# Design review: a nanobody against a MerR-type helix-turn-helix protein

Target, an HTH MerR-type domain-containing protein from Streptococcaceae: MNVKEVAKLAGISVRTLHHYDKIGLLVPTRNAWNDYRDYSDDDLDKLQQICFFKACGFPLTEIQHLLGSSTV

Starting nanobody, 122 residues: QVQLQESGGGLVQPGGSLTLSCAASGYTGDIKAMGWFRQAPGKENEGVAAIIFDKGRTTYADSVKGRFTISRDNAKDTVYLRMNSLKPEDTAIYYCASHPEGTIADFLNIYWGQGTQVTVSS

Structure prediction before any mutation:
């Protein structure tokens, strides 16, 4: 699933997904042919958890702490 | 269908303790995470404590660290929030929320209960 499809699914911007990649919160693999972000099923599960904790009112720093070592 | 049942709220003096519980039922798959958030009048939701079931990793809001403890009953889909050293600032409606294993169709679905009132007043 590409970044545009994922952004639509999660109700967030492509810029937000790029930010998550940049800070290491959600880092998808890259397609070897075109270098596009390729979100796996595991990446989508992690993104769903991120969205869950954001809806509960946790800041990104706490979400990153919670998911860092246990979600890969 | 999915149901969350909070209990344990009430009126307590500053410095007191309460333990909230939340029992989840009606899920068809595994629950991935559960957490507590609270809403005080005139404020946005504040995440209080959360636990990821897979690894048992927890997090807490800075305002409650060292005072609140989230725990899980390993045999049940039940979480507890032990609240010690309560302050008037902790006064809010406390909601349990859950994150089940999701589908693409339900990607943004989050379940929470009716809430339980915690009032800390001298």
């Amino acid at each position: 699933m590409n970044v545009k499809e994922v952004a639509k699914l999660a109700g967030i911007s492509v810029r937000t997904l790029h930010h998550y990649d940049k800070i290491g919160l959600l880092v998808p693999t890259r397609n070897a042919w075109n270098d596009y972000r390729d979100y796996s099923d595991d990446d989508l599960d992690k993104l769903q958890q991120i969205c869950f904790f954001k809806a509960c009112g946790f800041p990104l720093t706490e979400i990153q702490h919670l998911l860092g070592s246990s979600t890969v | 269908q999915v149901q969350l049942q909070e209990s344990g709220g009430g009126l307590v003096q500053p410095g007191g303790s309460l333990t909230l519980s939340c029992a989840a039922s009606g899920y068809t798959g595994d629950i991935k995470a559960m957490g507590w958030f609270r809403q005080a009048p005139g404020k946005e939701n504040e995440g209080v404590a959360a636990i990821i079931f897979d690894k048992g990793r927890t997090t807490y809001a800075d305002s409650v660290k060292g005072r609140f403890t989230i725990s899980r009953d390993n045999a049940k889909d039940t979480v507890y929030l032990r609240m010690n050293s309560l302050k008037p600032e902790d006064t809010a409606i406390y909601y349990c929320a859950s994150h089940p294993e999701g589908t693409i169709a339900d990607f943004l679905n989050i379940y929470w209960g009716q809430g339980t009132q915690v009032t800390v007043s001298s």

The site was largely helical. In the starting design, CDR1 lay against target Phe52 and Phe53, while CDR2 reached target Phe53, Phe58, Glu62, Leu66 and Leu67. CDR3 ran from target Leu9 and Ala10 across Gln48 to Phe52, and the framework met target Cys56 and Gly57. Numbering is sequential along each chain and follows no antibody scheme.

Every structure here, and every gain, loss or tie, was computed rather than measured. Each mutant was built on and compared with the working design, the best found up to that point.

## The CDR loops around target Gln48

The first mutant combined D106Y and F107W. Binder Asp106 had only grazed target Gln48, whereas Phe107 lay against target Leu9, Ala10, Leu44, Leu47 and Gln48, with a backbone hydrogen bond to the last. For this mutant, predicted affinity held steady, and it was set aside. Trp107 covered the same residues without that bond, and Tyr106 stayed peripheral. This mostly nonpolar patch seemed to accept either aromatic ring.

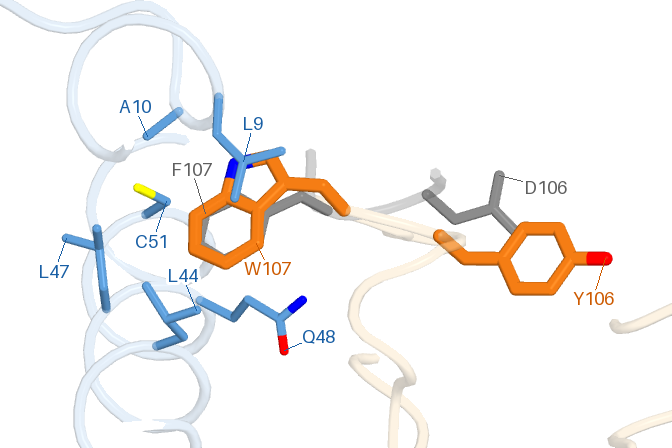
F107W and D106Y near target Leu9, Ala10, Leu44, Leu47 and Gln48, with old side chains gray, new ones orange and target residues blue. Only one of the repeated predictions is pictured each time, with dashes for its possible hydrogen bonds; only those that persist from model to model count as bonds in the text.

I52K, T59I and G102S came next. Binder Ile52 had touched target Phe53, Leu66 and Leu67; Thr59 had met target Phe58 and Leu66 and hydrogen-bonded to Glu62; Gly102 had skimmed target Gln48. The mutant showed unchanged predicted binding and was not kept. Lys52 and Ser102 formed hydrogen bonds to target Gln49 and Gln48, respectively, while Ile59 kept its packing without one. Gains and losses may have cancelled.

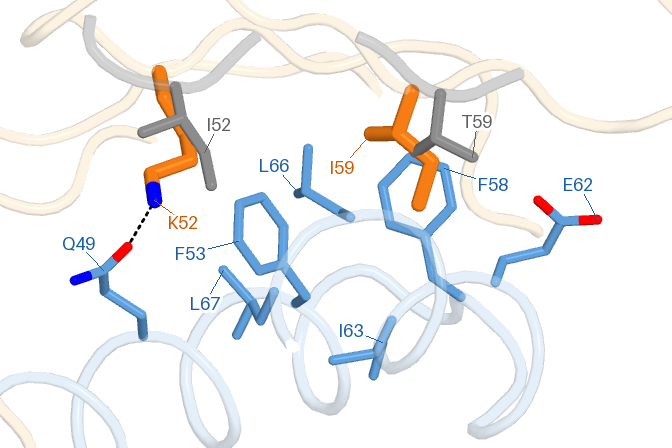
I52K and T59I beside target Gln49, Phe53, Phe58, Glu62, Leu66 and Leu67.

A33D, G35N and G102R replaced three small residues. Binder Ala33 had rested on target Phe52 and Phe53, with Gly35 just reaching target Phe52 and Gly102 just reaching Gln48. With these mutations, the modelled binder plausibly bound better, and it became the working design. Asp33 hydrogen-bonded to target Gln49, and Asn35 filled space against target Phe52, Phe53, Cys56 and Phe58. Arg102 formed salt bridges with target Asp41 and Asp45, bonded to the Asp41 backbone and lay along Leu44 and Gln48. A long cationic side chain suits that acidic pair, though the three mutations shared the credit.

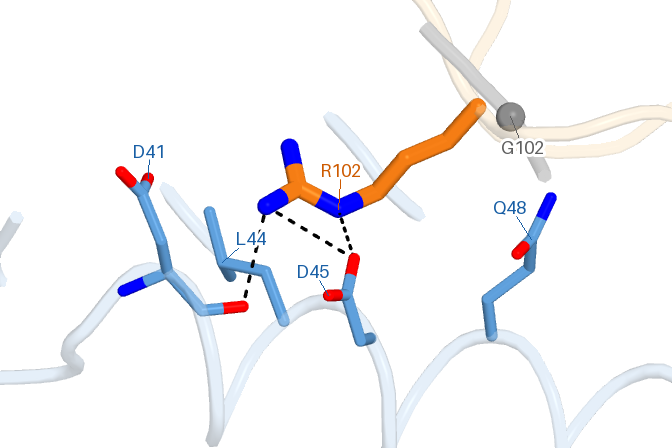
G102R beside target Asp41, Leu44, Asp45 and Gln48.

## CDR3 and the helix carrying target Phe52

S98N and I110H changed binder Ser98, which had brushed target Phe52, and Ile110, which had packed against it. Once both were made, the binder was expected to grip more loosely than the working design, so they were dropped. The new residues made much the same contacts, but binder Asn35 slipped off target Phe52. Added polarity beside that ring may have been unfavorable.

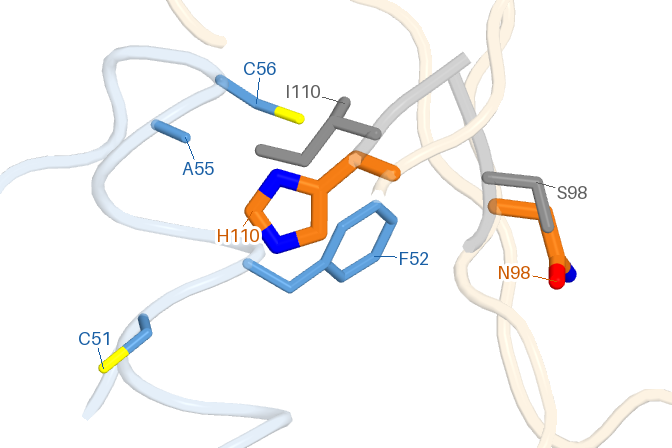
I110H and S98N near target Cys51, Phe52, Ala55 and Cys56.

R102S and F107S shortened binder Arg102, which had bridged target Asp41 and Asp45, and Phe107, which had covered target Leu9, Ala10, Leu47, Gln48 and Cys51. Predicted affinity declined, and the mutant was discarded. Each serine merely grazed target Gln48, and binder Leu108 lost target Cys51 and Phe52. Losing both charge pairing and nonpolar burial was the likely cost.

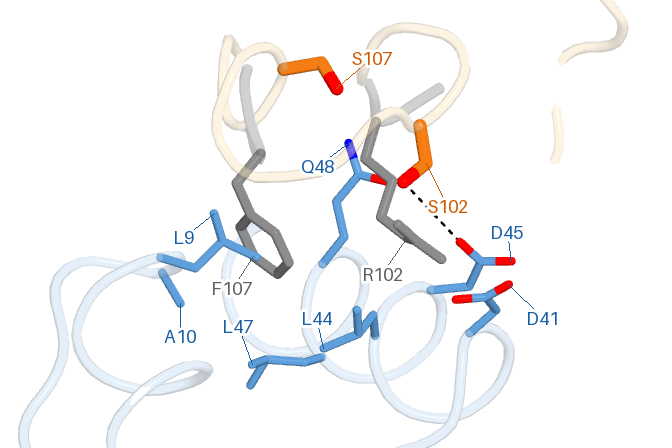
F107S and R102S with target Leu9, Ala10, Asp41, Asp45, Leu47 and Gln48.

T59A was paired with A97L. Binder Thr59 had packed against target Phe58, Glu62 and Leu66 and hydrogen-bonded to Glu62 and His65; Ala97 had touched target Phe52. The mutant showed reduced predicted binding and went no further. Ala59 retained only target Leu66, while Leu97 reached target Cys56 as binder Phe37 lost it. Since isoleucine had been tolerated at 59, lost bulk may have mattered more than the lost hydroxyl.

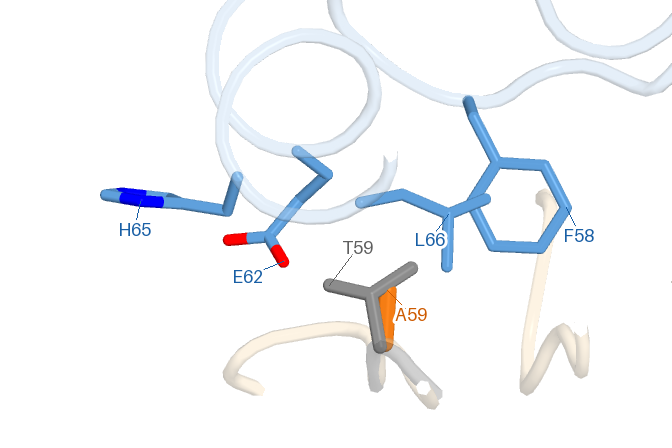
T59A near target Phe58, Glu62, His65 and Leu66.

D33L and R102Y removed binder Asp33's hydrogen-bonding group from target Gln49 and Arg102's charge from target Asp41 and Asp45. In the model, this binder plausibly bound worse, and the working design stood. Leu33 packed against target Gln49, Phe52 and Phe53, and Tyr102 against target Leu44, Asp45 and Gln48. Packing apparently could not replace the polar bonds.

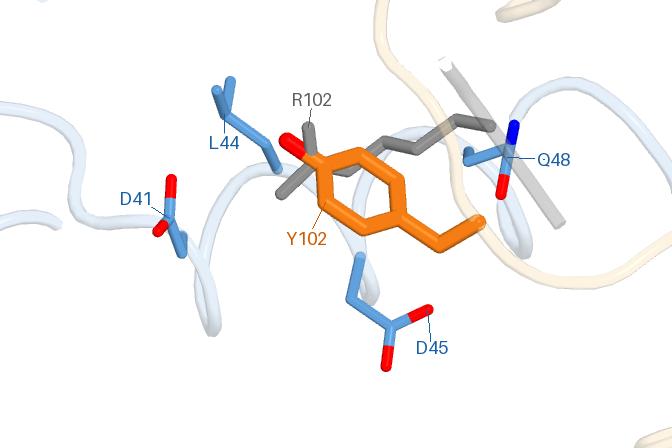
R102Y against target Asp41, Leu44, Asp45 and Gln48.

R102N, F107R and I110L altered the binder residues facing, respectively, the target's acidic pair, its Leu9 and Ala10 patch, and its Phe52. The binder was then expected to hold the target less tightly, and the mutations were rejected. Asn102 made no salt bridges. Arg107 bonded to the target Leu9 backbone but gave up Leu47 and Cys51, while Leu110 kept target Phe52. Arginine probably suited this nonpolar patch less well than the acidic one.

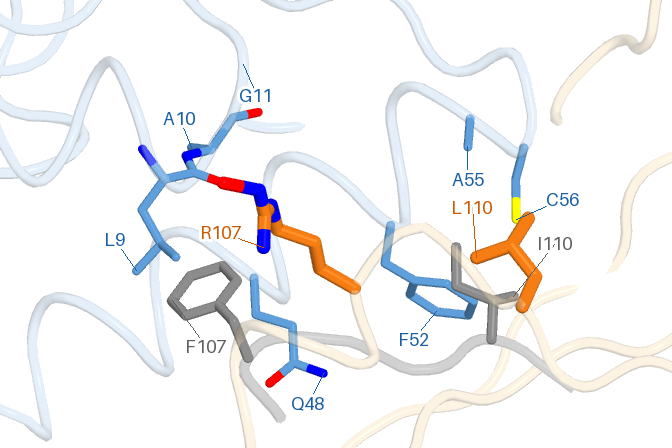
F107R and I110L near target Leu9, Ala10, Gln48 and Phe52, with the old binder superimposed on the new pose.

## CDR1, CDR2 and the target's aromatic cluster

I52L and L108R changed binder Ile52, against target Phe53, Leu66 and Leu67, and Leu108, against target Gln48, Cys51 and Phe52. Computed affinity stayed about level, and neither mutation was retained. Leu52 reproduced the old contacts, while Arg108 moved to target Ala10, suggesting that Leu108's packing was dispensable.

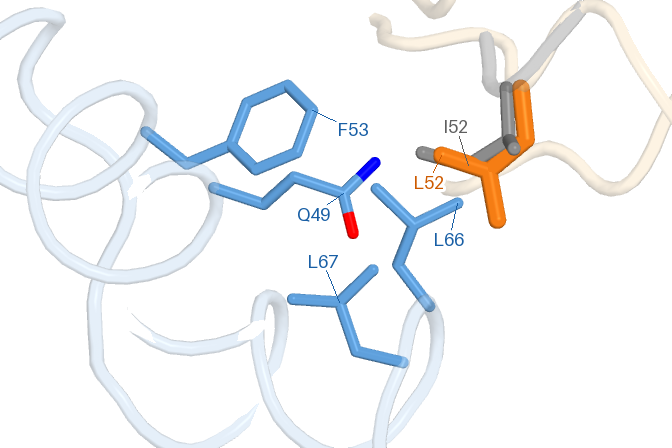
I52L among target Gln49, Phe53, Leu66 and Leu67.

M34S and I52T shrank binder Met34, which had scarcely reached target Phe53, and Ile52, with its three nonpolar partners. The mutant showed improved predicted binding and became the working design. Ser34 remained marginal and Thr52 kept only target Leu66. Elsewhere, binder Asp33, Phe107 and Trp112 gained packing on target Gln49, Leu44 and Cys56, respectively. The smaller residues may have let the binder settle differently, but their own contacts did not explain the gain.

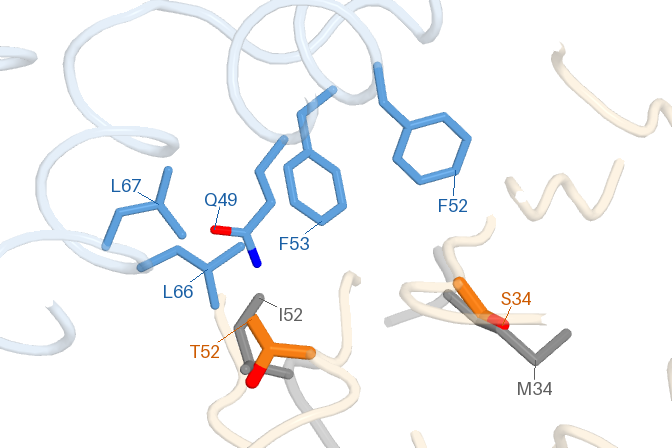
I52T and M34S near target Gln49, Phe52, Phe53, Leu66 and Leu67.

N35F, K55R and S98D followed. Binder Asn35 had nestled among target Phe52, Phe53, Cys56 and Phe58; Lys55 had no stable contact, and Ser98 had skimmed target Phe52. As modelled, the binder plausibly bound far worse, and all three were dropped. Phe35 lost target Phe53, while Arg55 and Asp98 added no contacts. The framework lost its packing on target Cys56 through Phe37 and its backbone bond to target Gly57. Crowding at 35 or a poorly accommodated charge at 98 could have been responsible.

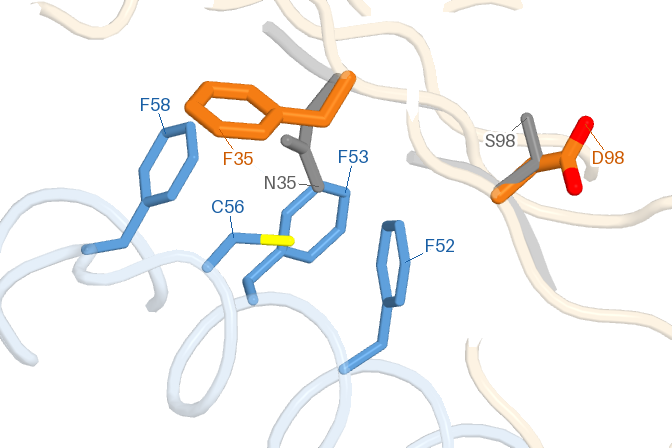
N35F and S98D near target Phe52, Phe53, Cys56 and Phe58.

S34T and N35G changed binder Ser34, at the fringe of target Phe52 and Phe53, and the closely packed Asn35. With both made, the binder was expected to grip about as tightly as the working design, which stayed in place. Thr34 remained marginal, and Gly35 only brushed target Phe52. Asn35's contacts therefore seemed less important than they looked.

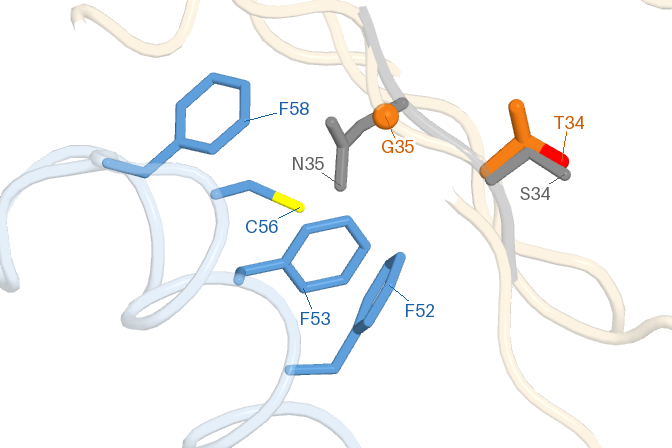
N35G and S34T near target Phe52, Phe53, Cys56 and Phe58.

## The rim of the interface and adjoining loop positions

D54S and E101P replaced binder Asp54, which had no lasting target contact, and Glu101, which had grazed target Gln48. Predicted affinity improved, and this mutant became the working design. The contacts were essentially unchanged and offered no explanation. Removing two negative charges near a site bearing acidic residues may have helped, as might stiffening CDR3 with proline.

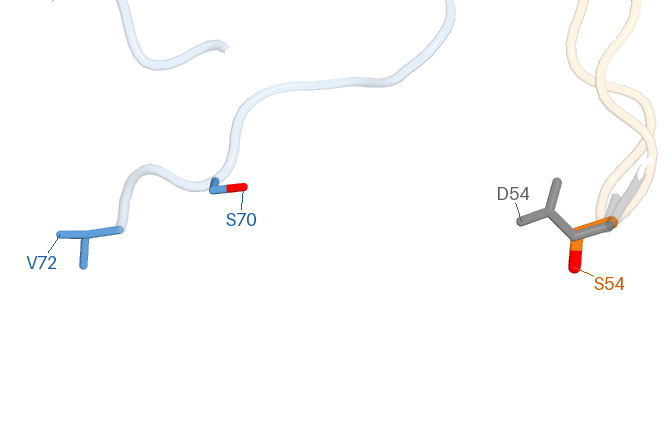
D54S with target Ser70 and Val72.

S34N, S98P and R102Y changed binder Ser34 and Ser98, both at the edge of target Phe52, and Arg102, the partner of target Asp41 and Asp45. The mutant showed sharply reduced predicted binding and was discarded. Asn34 lost contact, Pro98 stayed marginal, and Tyr102 packed without salt bridges, although binder Lys32 picked one up with target Asp45. Binder Pro100 lost its backbone bond to target Gln48, so a distorted loop may have compounded the loss of arginine.

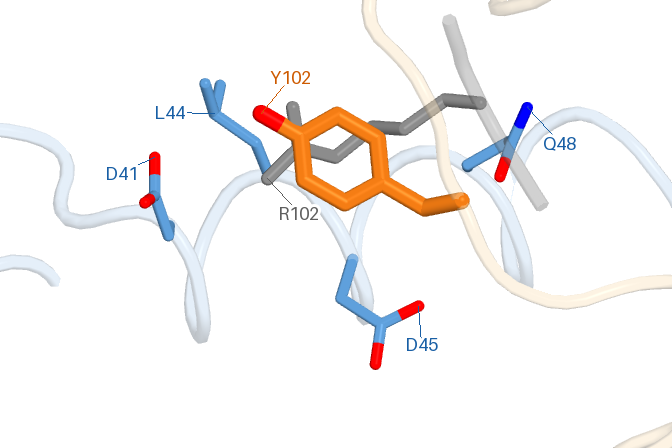
R102Y with target Asp41, Leu44, Asp45 and Gln48.

T59G and H99Y replaced binder Thr59, against target Phe58, Glu62 and Leu66, and His99, against target Gln48 and Phe52. The modelled binder plausibly bound worse and was not kept. Gly59 made only glancing contacts, again suggesting a need for bulk there. Tyr99 reached target Gln49, but binder Asp33 lost its packing on that residue.

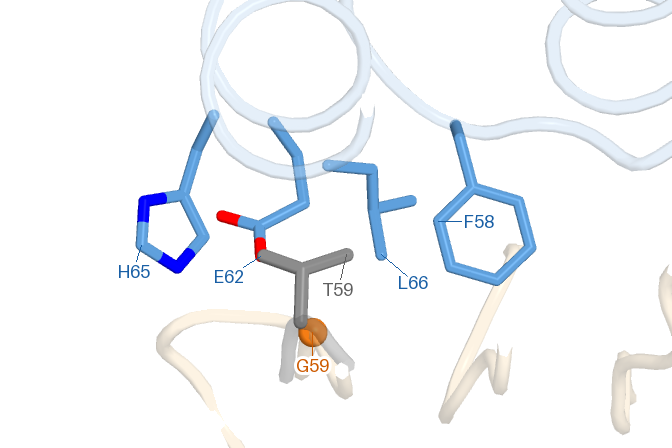
T59G near target Phe58, Glu62, His65 and Leu66.

A50I and H99M changed binder Ala50, which had sat against target Phe53 and Phe58, and His99, beside target Gln48 and Phe52. The expected grip became much looser, and both were rejected. Ile50 added target Leu66 and Met99 added target Gln49, yet binder Asn35 lost both Phe52 and Phe53 on the target. The new side chains may have wedged CDR1 away.

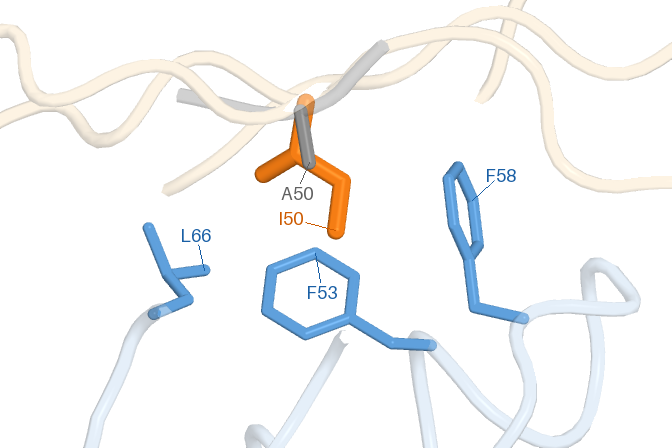
A50I against target Phe53, Phe58 and Leu66.

S98F and L108Y put aromatic rings in place of binder Ser98, which had brushed target Phe52, and Leu108, which had packed on target Cys51 and Phe52. Predicted affinity fell steeply, and the working design was retained. Tyr108 left target Phe52 and bonded to the Ala10 backbone, while Phe98 gained nothing. Because arginine had been tolerated at 108, strain at 98 was a plausible cause, though not an isolated one.

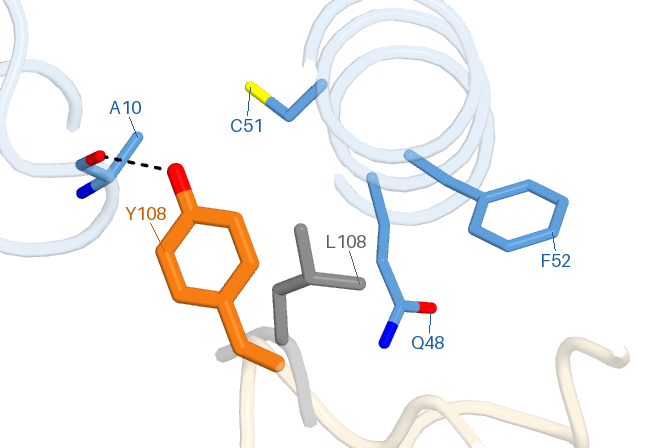
L108Y near target Ala10, Gln48, Cys51 and Phe52.

S34A and R102Y replaced binder Ser34, just touching target Phe52 and Phe53, and the salt-bridging Arg102. The mutant showed much weaker predicted binding and was dropped. Ala34 stayed peripheral, and Tyr102 lay against target Asp41, Leu44 and Asp45, with a backbone bond to Gln48. Binder Lys32 again paired with target Asp45, apparently a poor substitute for arginine's reach to both aspartates.

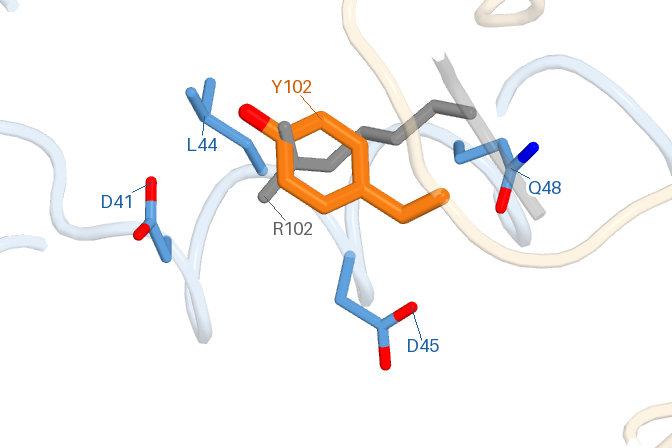
R102Y alongside target Asp41, Leu44, Asp45 and Gln48.

## The complex as a whole

The best design carried A33D, M34S, G35N, I52T, D54S, E101P and G102R. It was predicted to bind far better than the starting nanobody, with a confidently modelled interface.

Its sequence: QVQLQESGGGLVQPGGSLTLSCAASGYTGDIKDSNWFRQAPGKENEGVAAITFSKGRTTYADSVKGRFTISRDNAKDTVYLRMNSLKPEDTAIYYCASHPPRTIADFLNIYWGQGTQVTVSS

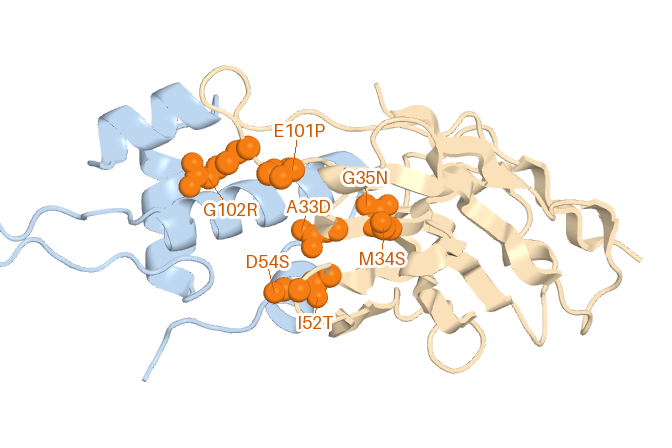
The final complex, with the target pale blue, the binder pale orange and side chains that differ from the start as orange spheres.

## What the predictions favored

Mutations always came in groups, so preferences at single positions remained inferences. The most consistent was for arginine at binder position 102, facing target Asp41 and Asp45: every mutant that removed it fared worse. The predictions also favored an aromatic residue at 107 over target Leu9, Ala10, Leu44 and Leu47, and threonine or similar bulk at 59 against target Phe58 and Leu66.

Around target Phe52 and Phe53, they favored a close fit without crowding: Asp33 bonding to target Gln49, small residues at 34, 35, 50 and 97, His99, and a nonpolar residue at 110. Binder positions 52 and 108 were more permissive, although Thr52 accompanied a gain. So did the uncharged Ser54 and Pro101 at the rim.

The changes to avoid were removing the charge at 102, putting serine or arginine at 107, trimming 59, adding large side chains at 35 or 50, and replacing His99 or Ser98. Ser98 hardly met the target, yet every mutant that changed it was predicted to bind more weakly.